# A minibinder against FliS

The target is the flagellar biosynthesis protein FliS from Aequoribacter fuscus.

Target sequence: MLFKEVTSFLNTWDYHRSNRDIAGKVECVNKAIQILLGLKECLDTDAGGSLAETLSELYDYCIRIIIRANAQNDEQRMREVLFIISELNLAWETIPPSYHNFRSVKS

Starting binder sequence: MSEENFIGALILGVLLYVLAKEKGYSEETRKMLAEKYRKLLKDNNITPEEAVKELSNMSDEEFEEFLKNLANQ

Structure prediction before any mutation:
């Protein structure tokens, strides 16, 4: 799952930050951003509705925060963006297998 | 509620979480507000398209009041 790869890179970012490995830190950020940009690009290709636009904006927000947190060595801000990414991943994994066809409405 | 509405509600909760930071809410409060917002959408059968339109049409004052009302639920 691509979201899990982003999370893995950002956890590795924290390791490199702690060890003052600037090159490793930047490499992790670049990999995470490349995945998020790819997800955004796929979403724009499937374009439709305000929901797709909202998700695209959330991806943009995450990318901006990742860049800022890396530049500022801001562990807390990076942890906040990891939470956002994990929530998006959880939402995706919460989707029943029937989402590709049909699913029941619970409410 | 369709599967698209279920997915939309989850995503809109994340959007609310992000937006509430600008209004000074703590991380724990924002998580609570996101859960309450998702429940609000579900209980009132609000579609994701309706929800996004409502949020984008709110003034800053309207959004602040919305969050306060949501916190009181």
């Amino acid at each position: 799952m691509l979201f899990k790869e982003v999370t893995s890179f950002l956890n590795t970012w924290d390791y490199h930050r702690s060890n003052r490995d600037i090159a490793g830190k930047v490499e992790c950020v670049n990999k995470a951003i490349q995945i998020l940009l790819g997800l955004k690009e796929c979403l724009d290709t499937d374009a439709g509705g305000s929901l797709a636009e909202t998700l695209s904006e959330l991806y943009d927000y995450c990318i901006r925060i990742i860049i800022r947190a890396n530049a500022q060595n801001d562990e807390q801000r990076m942890r906040e963006v990891l939470f956002i990414i994990s929530e998006l991943n959880l939402a995706w994994e919460t989707i029943p297998p029937s989402y590709h066809n049909f699913r029941s409405v619970k409410s | 509620m369709s599967e698209e509405n279920f997915i939309g509600a989850l995503i809109l909760g994340v959007l609310l979480y992000v937006l509430a930071k600008e209004k000074g809410y703590s991380e724990e409060t924002r998580k609570m507000l996101a859960e309450k917002y998702r429940k609000l959408l579900k209980d009132n059968n609000i579609t994701p398209e309706e929800a996004v339109k409502e949020l984008s049409n709110m003034s800053d004052e309207e959004f602040e009041e919305f969050l306060k009302n949501l916190a009181n639920q």

Every structure, gain, loss and neutral effect described here is a computational estimate, not a measurement.

## Helices 1 and 2 along the target surface

The first mutant has arginine in place of both Lys31 and Lys42, in binder helix 2, and the model says the interface is about as strong as before. Arg31 rests against target Phe83 as the lysine does, keeping a long, positively charged side chain there. Neither residue at position 42 makes a lasting target contact. Binder Val18 picks up target Leu58, but the starting design remains the parent sequence.

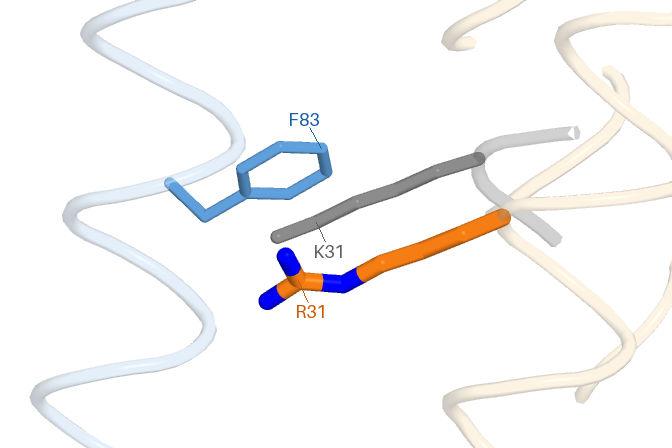
Arginine in place of Lys31 near target Phe83, with the old side chain gray, the new one orange and target residues blue. These views use one predicted model apiece and draw its polar contacts as dashes; the description keeps to bonds found in a majority of the models.

With lysine in place of Glu3 and alanine in place of Val14, both in helix 1, our model estimates diminished binding. In the parent sequence, Glu3 lies against target Tyr99 and Val14 against target Leu58, whereas the mutant cannot be placed reliably. Alanine may leave a hydrophobic gap, but the two effects cannot be separated.

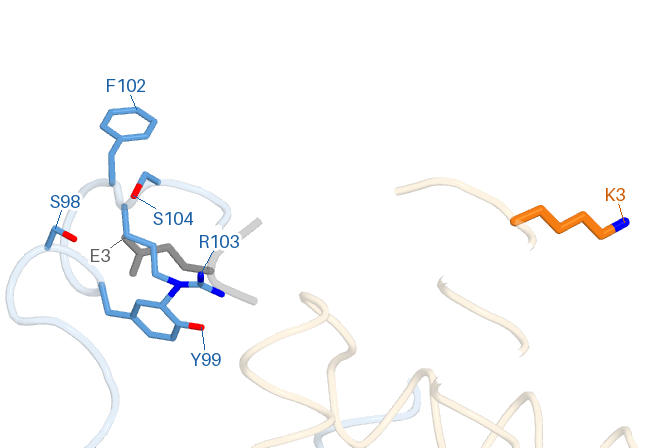
Lysine in place of Glu3, laid onto the parent's pose near target Tyr99 and Arg103.

Versus the parent sequence, a mutant with glutamate in place of Lys31 is predicted to bind worse. Lysine leans on target Phe83, while glutamate leaves the binding position uncertain. Since arginine is tolerated, charge is a plausible cause: the target's Phe83 lies between its acidic Glu80 and Glu87.

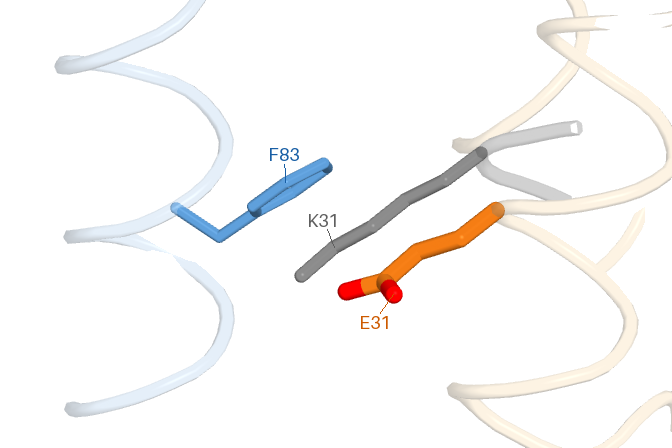
Glutamate in place of Lys31, beside target Phe83.

The mutant with arginine in place of Gly8, in helix 1, is a weaker predicted binder than the parent sequence. Glycine only grazes target Leu51, and no dependable arrangement emerges with arginine. There may be too little room for a long, charged side chain.

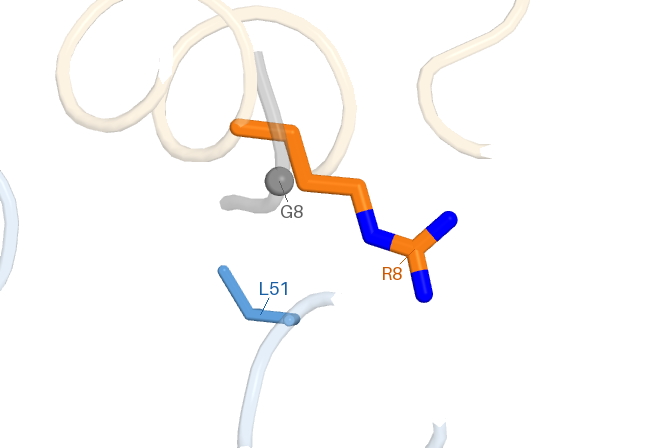
Arginine in place of Gly8, beside target Leu51.

With lysine in place of Val18, further along helix 1, the binder is expected to hold the target more loosely. Valine sits against target Tyr61, but the model cannot settle on a complex for the mutant. Bringing a charge into this hydrophobic contact is probably costly.

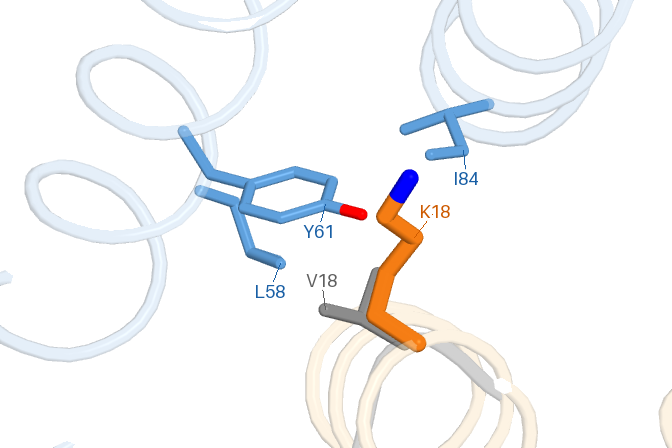
Lysine in place of Val18, laid onto the parent's pose near target Leu58, Tyr61 and Ile84.

## Helix 3 and the length of helix 1

The model says glutamine in place of Pro48, in helix 3, weakens the interface. Proline just brushes target Ser50 and Leu51, and the mutant's placement is uncertain. Such light contacts do not explain the loss, though proline's rigidity may help shape the binder.

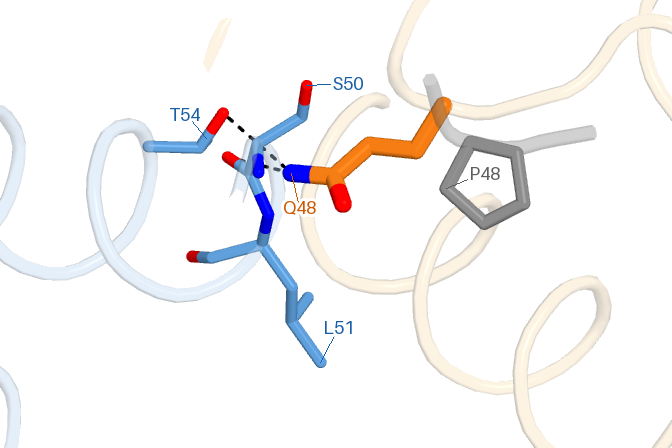
Glutamine in place of Pro48, near target Ser50, Leu51 and Thr54.

Our model estimates that aspartate in place of both Glu3 and Glu49 leaves binding about the same. The shorter Asp3 loses target Tyr99. In helix 3, Asp49 forms a hydrogen bond to target Ser50, which the glutamate only skims. These changes may cancel, or both may matter little, and neither is carried forward.

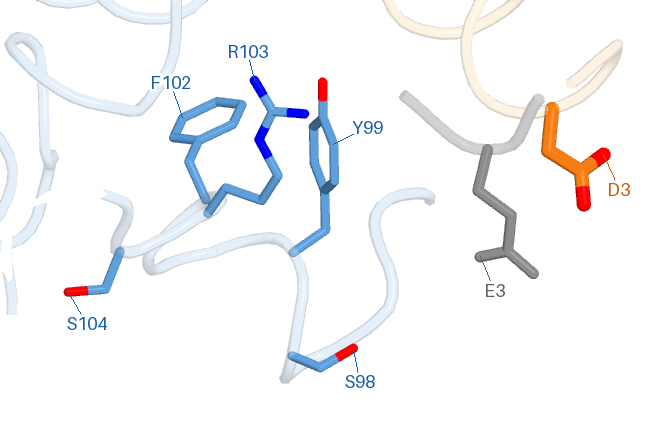
Aspartate in place of Glu3, near target Tyr99 and Arg103.

Versus the parent sequence, a mutant with glutamate in place of Phe6, in helix 1, is predicted to bind about equally well. The ring rests on target Thr94, whereas glutamate finds no steady partner. That contact seems to contribute little, and the parent sequence stays unchanged.

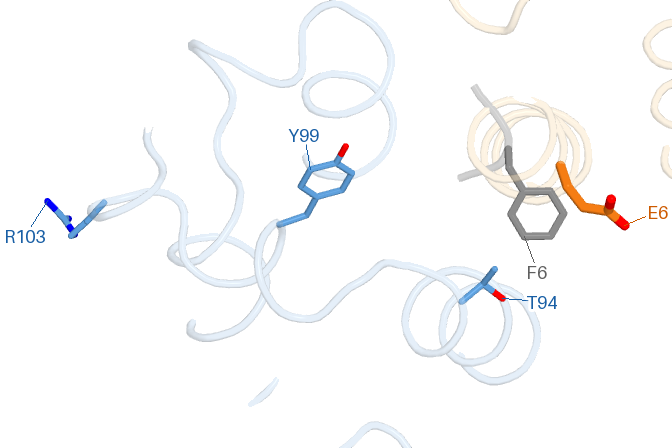
Glutamate in place of Phe6, near target Thr94, Tyr99 and Arg103.

The mutant with aspartate in place of Leu15 and serine in place of Val18 is a weaker modelled binder than the parent sequence. The original helix 1 residues cover target Thr54 and Tyr61 respectively, and the mutant has no well-defined binding position. Small polar groups probably replace that packing poorly, although neither substitution is tested alone.

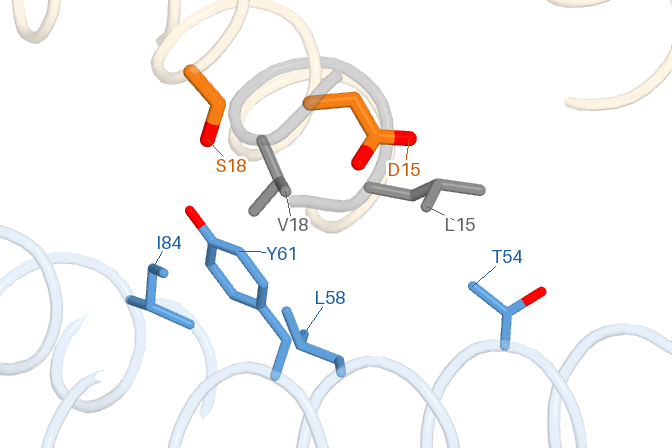
Serine in place of Val18 and aspartate in place of Leu15, near target Thr54, Leu58, Tyr61 and Ile84.

With histidine in place of Glu3, the binder is expected to hold the target much as before. Histidine trades the contact with target Tyr99 for packing against target Thr94 and Pro96, plus a hydrogen bond to the Thr94 backbone. Binder Leu10 also reaches target Leu90. New contacts need not bring a net gain, and the substitution is not kept.

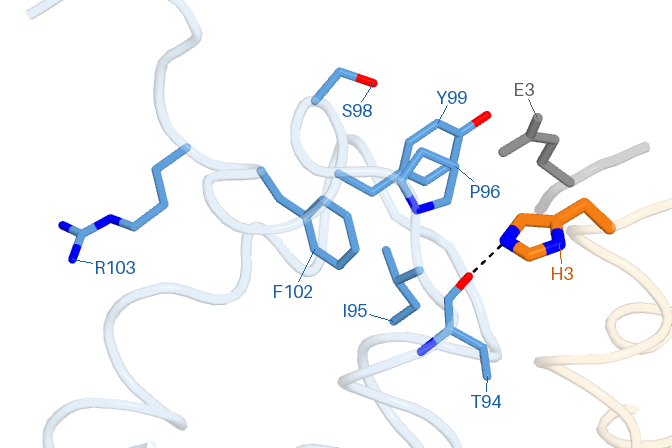
Histidine in place of Glu3, near target Thr94, Pro96 and Tyr99.

## The target's Glu80–Thr94 helix and its surroundings

The model says alanine in place of Glu3, together with methionine in place of Ala34, greatly strengthens the interface. Ala3 keeps the contact with target Tyr99. In helix 2, Ala34 has no steady partner, while Met34 reaches target Phe83 and Glu87. Its long, flexible, nonpolar side chain plausibly fills unused space, but no mutant isolates either substitution. Both enter the new parent sequence.

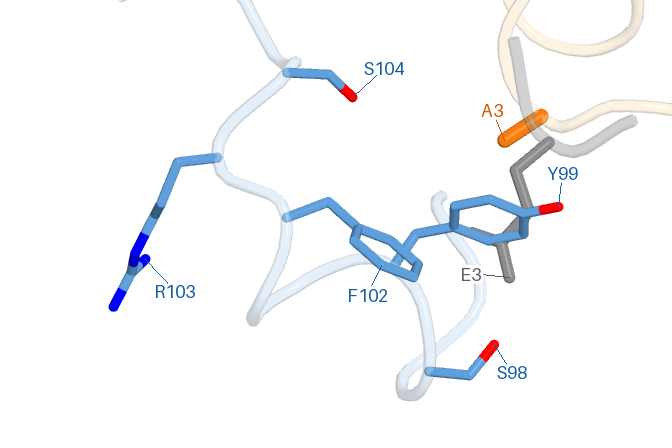
Alanine in place of Glu3, near target Tyr99 and Phe102.

Our model estimates that phenylalanine in place of Leu10, with serine in place of Glu27, diminishes binding. In helix 1, Phe10 keeps target Ala91 and adds target Leu90. In helix 2, Ser27 gives up the glutamate's hydrogen bond to target Gln76 and only grazes target Glu80. Binder Tyr17 gains a hydrogen bond to that same Glu80, while binder Lys21 loses both its salt bridge to it and its closeness to the like-charged target Arg77. The lost polar contacts may outweigh the gains, and either substitution could be responsible.

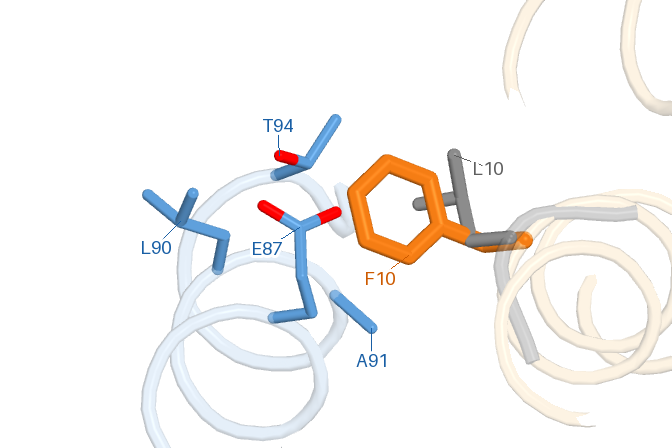
Phenylalanine in place of Leu10, near target Leu90 and Ala91.

## The target's Ser50–Tyr61 helix

Versus the parent sequence, a mutant with tyrosine in place of Val18 is predicted to bind far worse. Valine fits against target Tyr61, but the larger ring yields no trustworthy complex. Together with the lysine and serine mutants, this suggests that the site prefers a compact, nonpolar side chain.

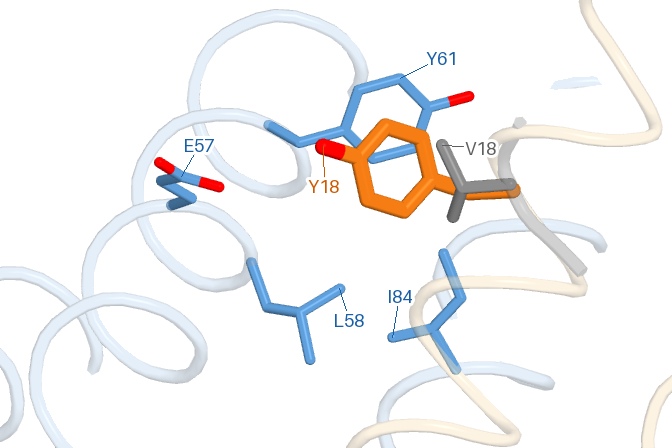
Tyrosine in place of Val18, near target Glu57, Leu58, Tyr61 and Ile84.

The mutant with isoleucine in place of Glu49, set against the parent sequence, is a far weaker predicted binder. Both side chains make only glancing contact with target Ser50, so the contacts do not explain the drop. The earlier tolerance of aspartate is consistent with a preference for an acidic or polar residue here.

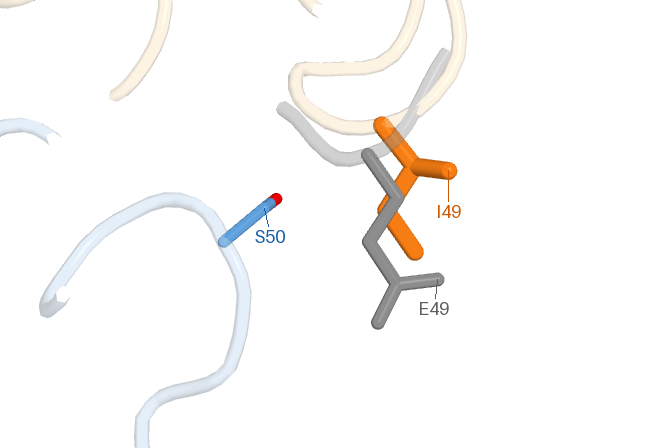
Isoleucine in place of Glu49, beside target Ser50.

With glycine in place of Ala3 and serine in place of Ile11, the binder is expected to hold the target far more loosely. Ala3 touches target Tyr99, and Ile11 nestles among target Leu51, Thr54, Leu55 and Ala91. The mutant cannot be positioned with confidence. Serine probably leaves that largely hydrophobic pocket unfilled, and glycine may also loosen helix 1, but their shares are unknown.

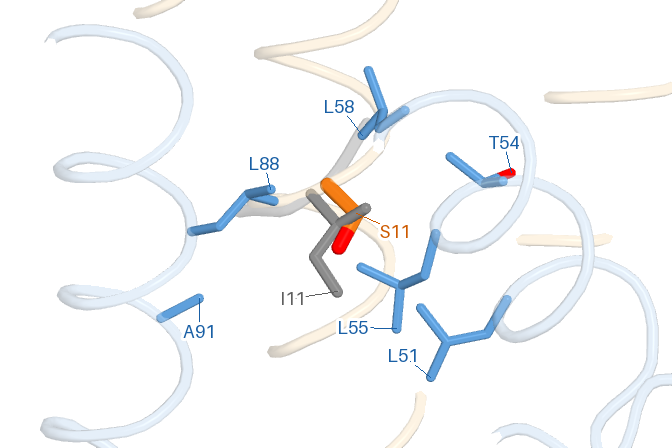
Serine in place of Ile11, among target Leu51, Thr54, Leu55 and Ala91.

## Around target Glu80, Ile84 and Glu87

The model says isoleucine in place of Arg30, in helix 2, weakens the interface. Arginine forms a salt bridge with target Glu80, whereas isoleucine makes no lasting contact. Binder Leu10 gains target Thr94, and binder Lys21 is no longer close to target Arg77, but these changes apparently do not make up for the lost charge pair.

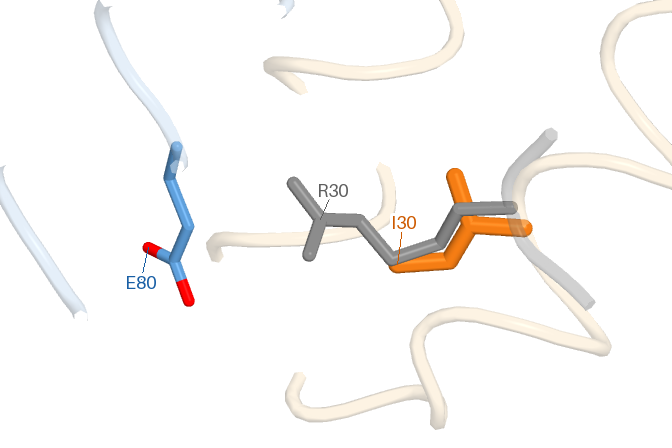
Isoleucine in place of Arg30, beside target Glu80.

Our model estimates that isoleucine in place of Val14 boosts binding. In the current parent sequence, valine contacts target Leu58, Ile84 and Glu87. Isoleucine keeps these and also reaches target Leu88, so its extra carbon probably fills the space between the target helices more completely. This mutant becomes the parent sequence.

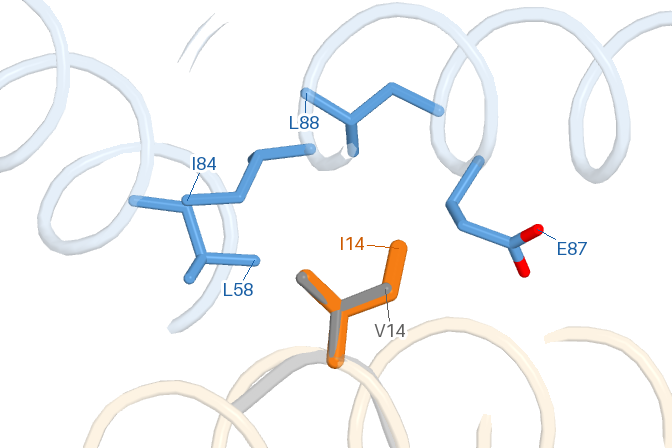
Isoleucine in place of Val14, among target Leu58, Ile84, Glu87 and Leu88.

Versus that parent sequence, a mutant with asparagine in place of Arg38, in helix 2, is predicted to bind far worse. Arginine forms a salt bridge with target Glu87, and the mutant has no reliable bound arrangement. Asparagine is short and neutral, so losing this pairing is a likely cause.

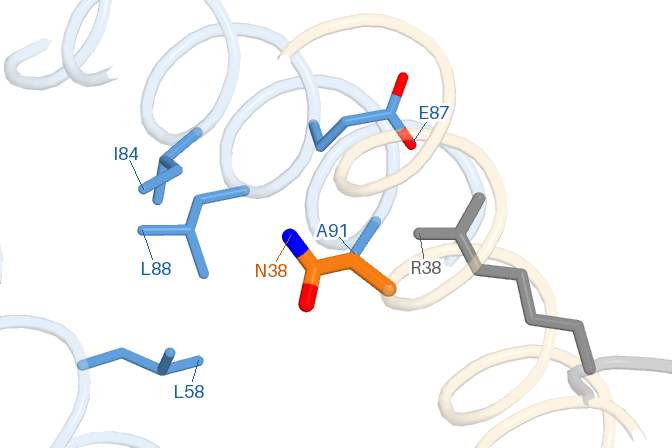
Asparagine in place of Arg38, laid onto the parent's pose with target Ile84, Glu87 and Leu88.

## The whole interface

The best design carries alanine in place of Glu3, isoleucine in place of Val14 and methionine in place of Ala34. It is predicted to bind far better than the starting design, and its interface is modelled with confidence.

Final binder sequence: MSAENFIGALILGILLYVLAKEKGYSEETRKMLMEKYRKLLKDNNITPEEAVKELSNMSDEEFEEFLKNLANQ

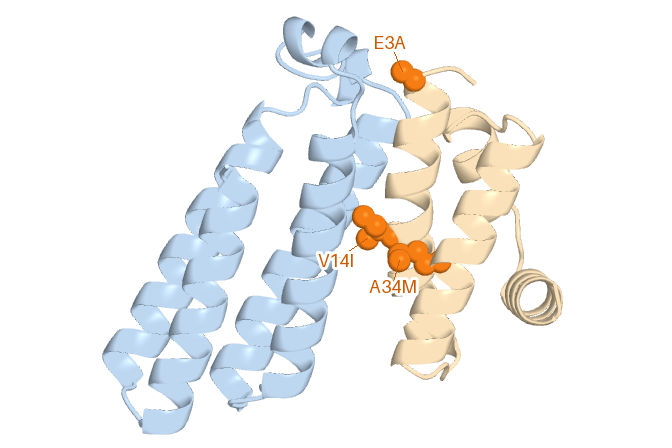
The final complex, with the target pale blue, the binder pale orange and side chains that differ from the start as orange spheres.

The predictions favor a hydrophobic face on binder helix 1. Ile11 meets target Leu51 and Leu55, Ile14 reaches target Leu58, Ile84 and Leu88, Leu15 covers target Thr54, and Val18 fits against target Tyr61. Size appears to matter: a small enlargement helps at position 14, while tyrosine at position 18 is very costly. Binder positions 3 and 6 are more forgiving.

On helix 2, the predictions favor long, positive side chains facing the target's acidic helix. Arg30 pairs with target Glu80, Arg38 pairs with target Glu87, and lysine or arginine at position 31 rests on target Phe83. Methionine at position 34 adds packing there, though its benefit is seen only alongside Ala3.

The predictions argue against small or polar replacements on the hydrophobic face, arginine at binder position 8, a negative charge at position 31, and removing either arginine salt bridge. They also favor keeping Pro48 and an acidic residue at position 49 in helix 3, even though these make only limited contact with the target.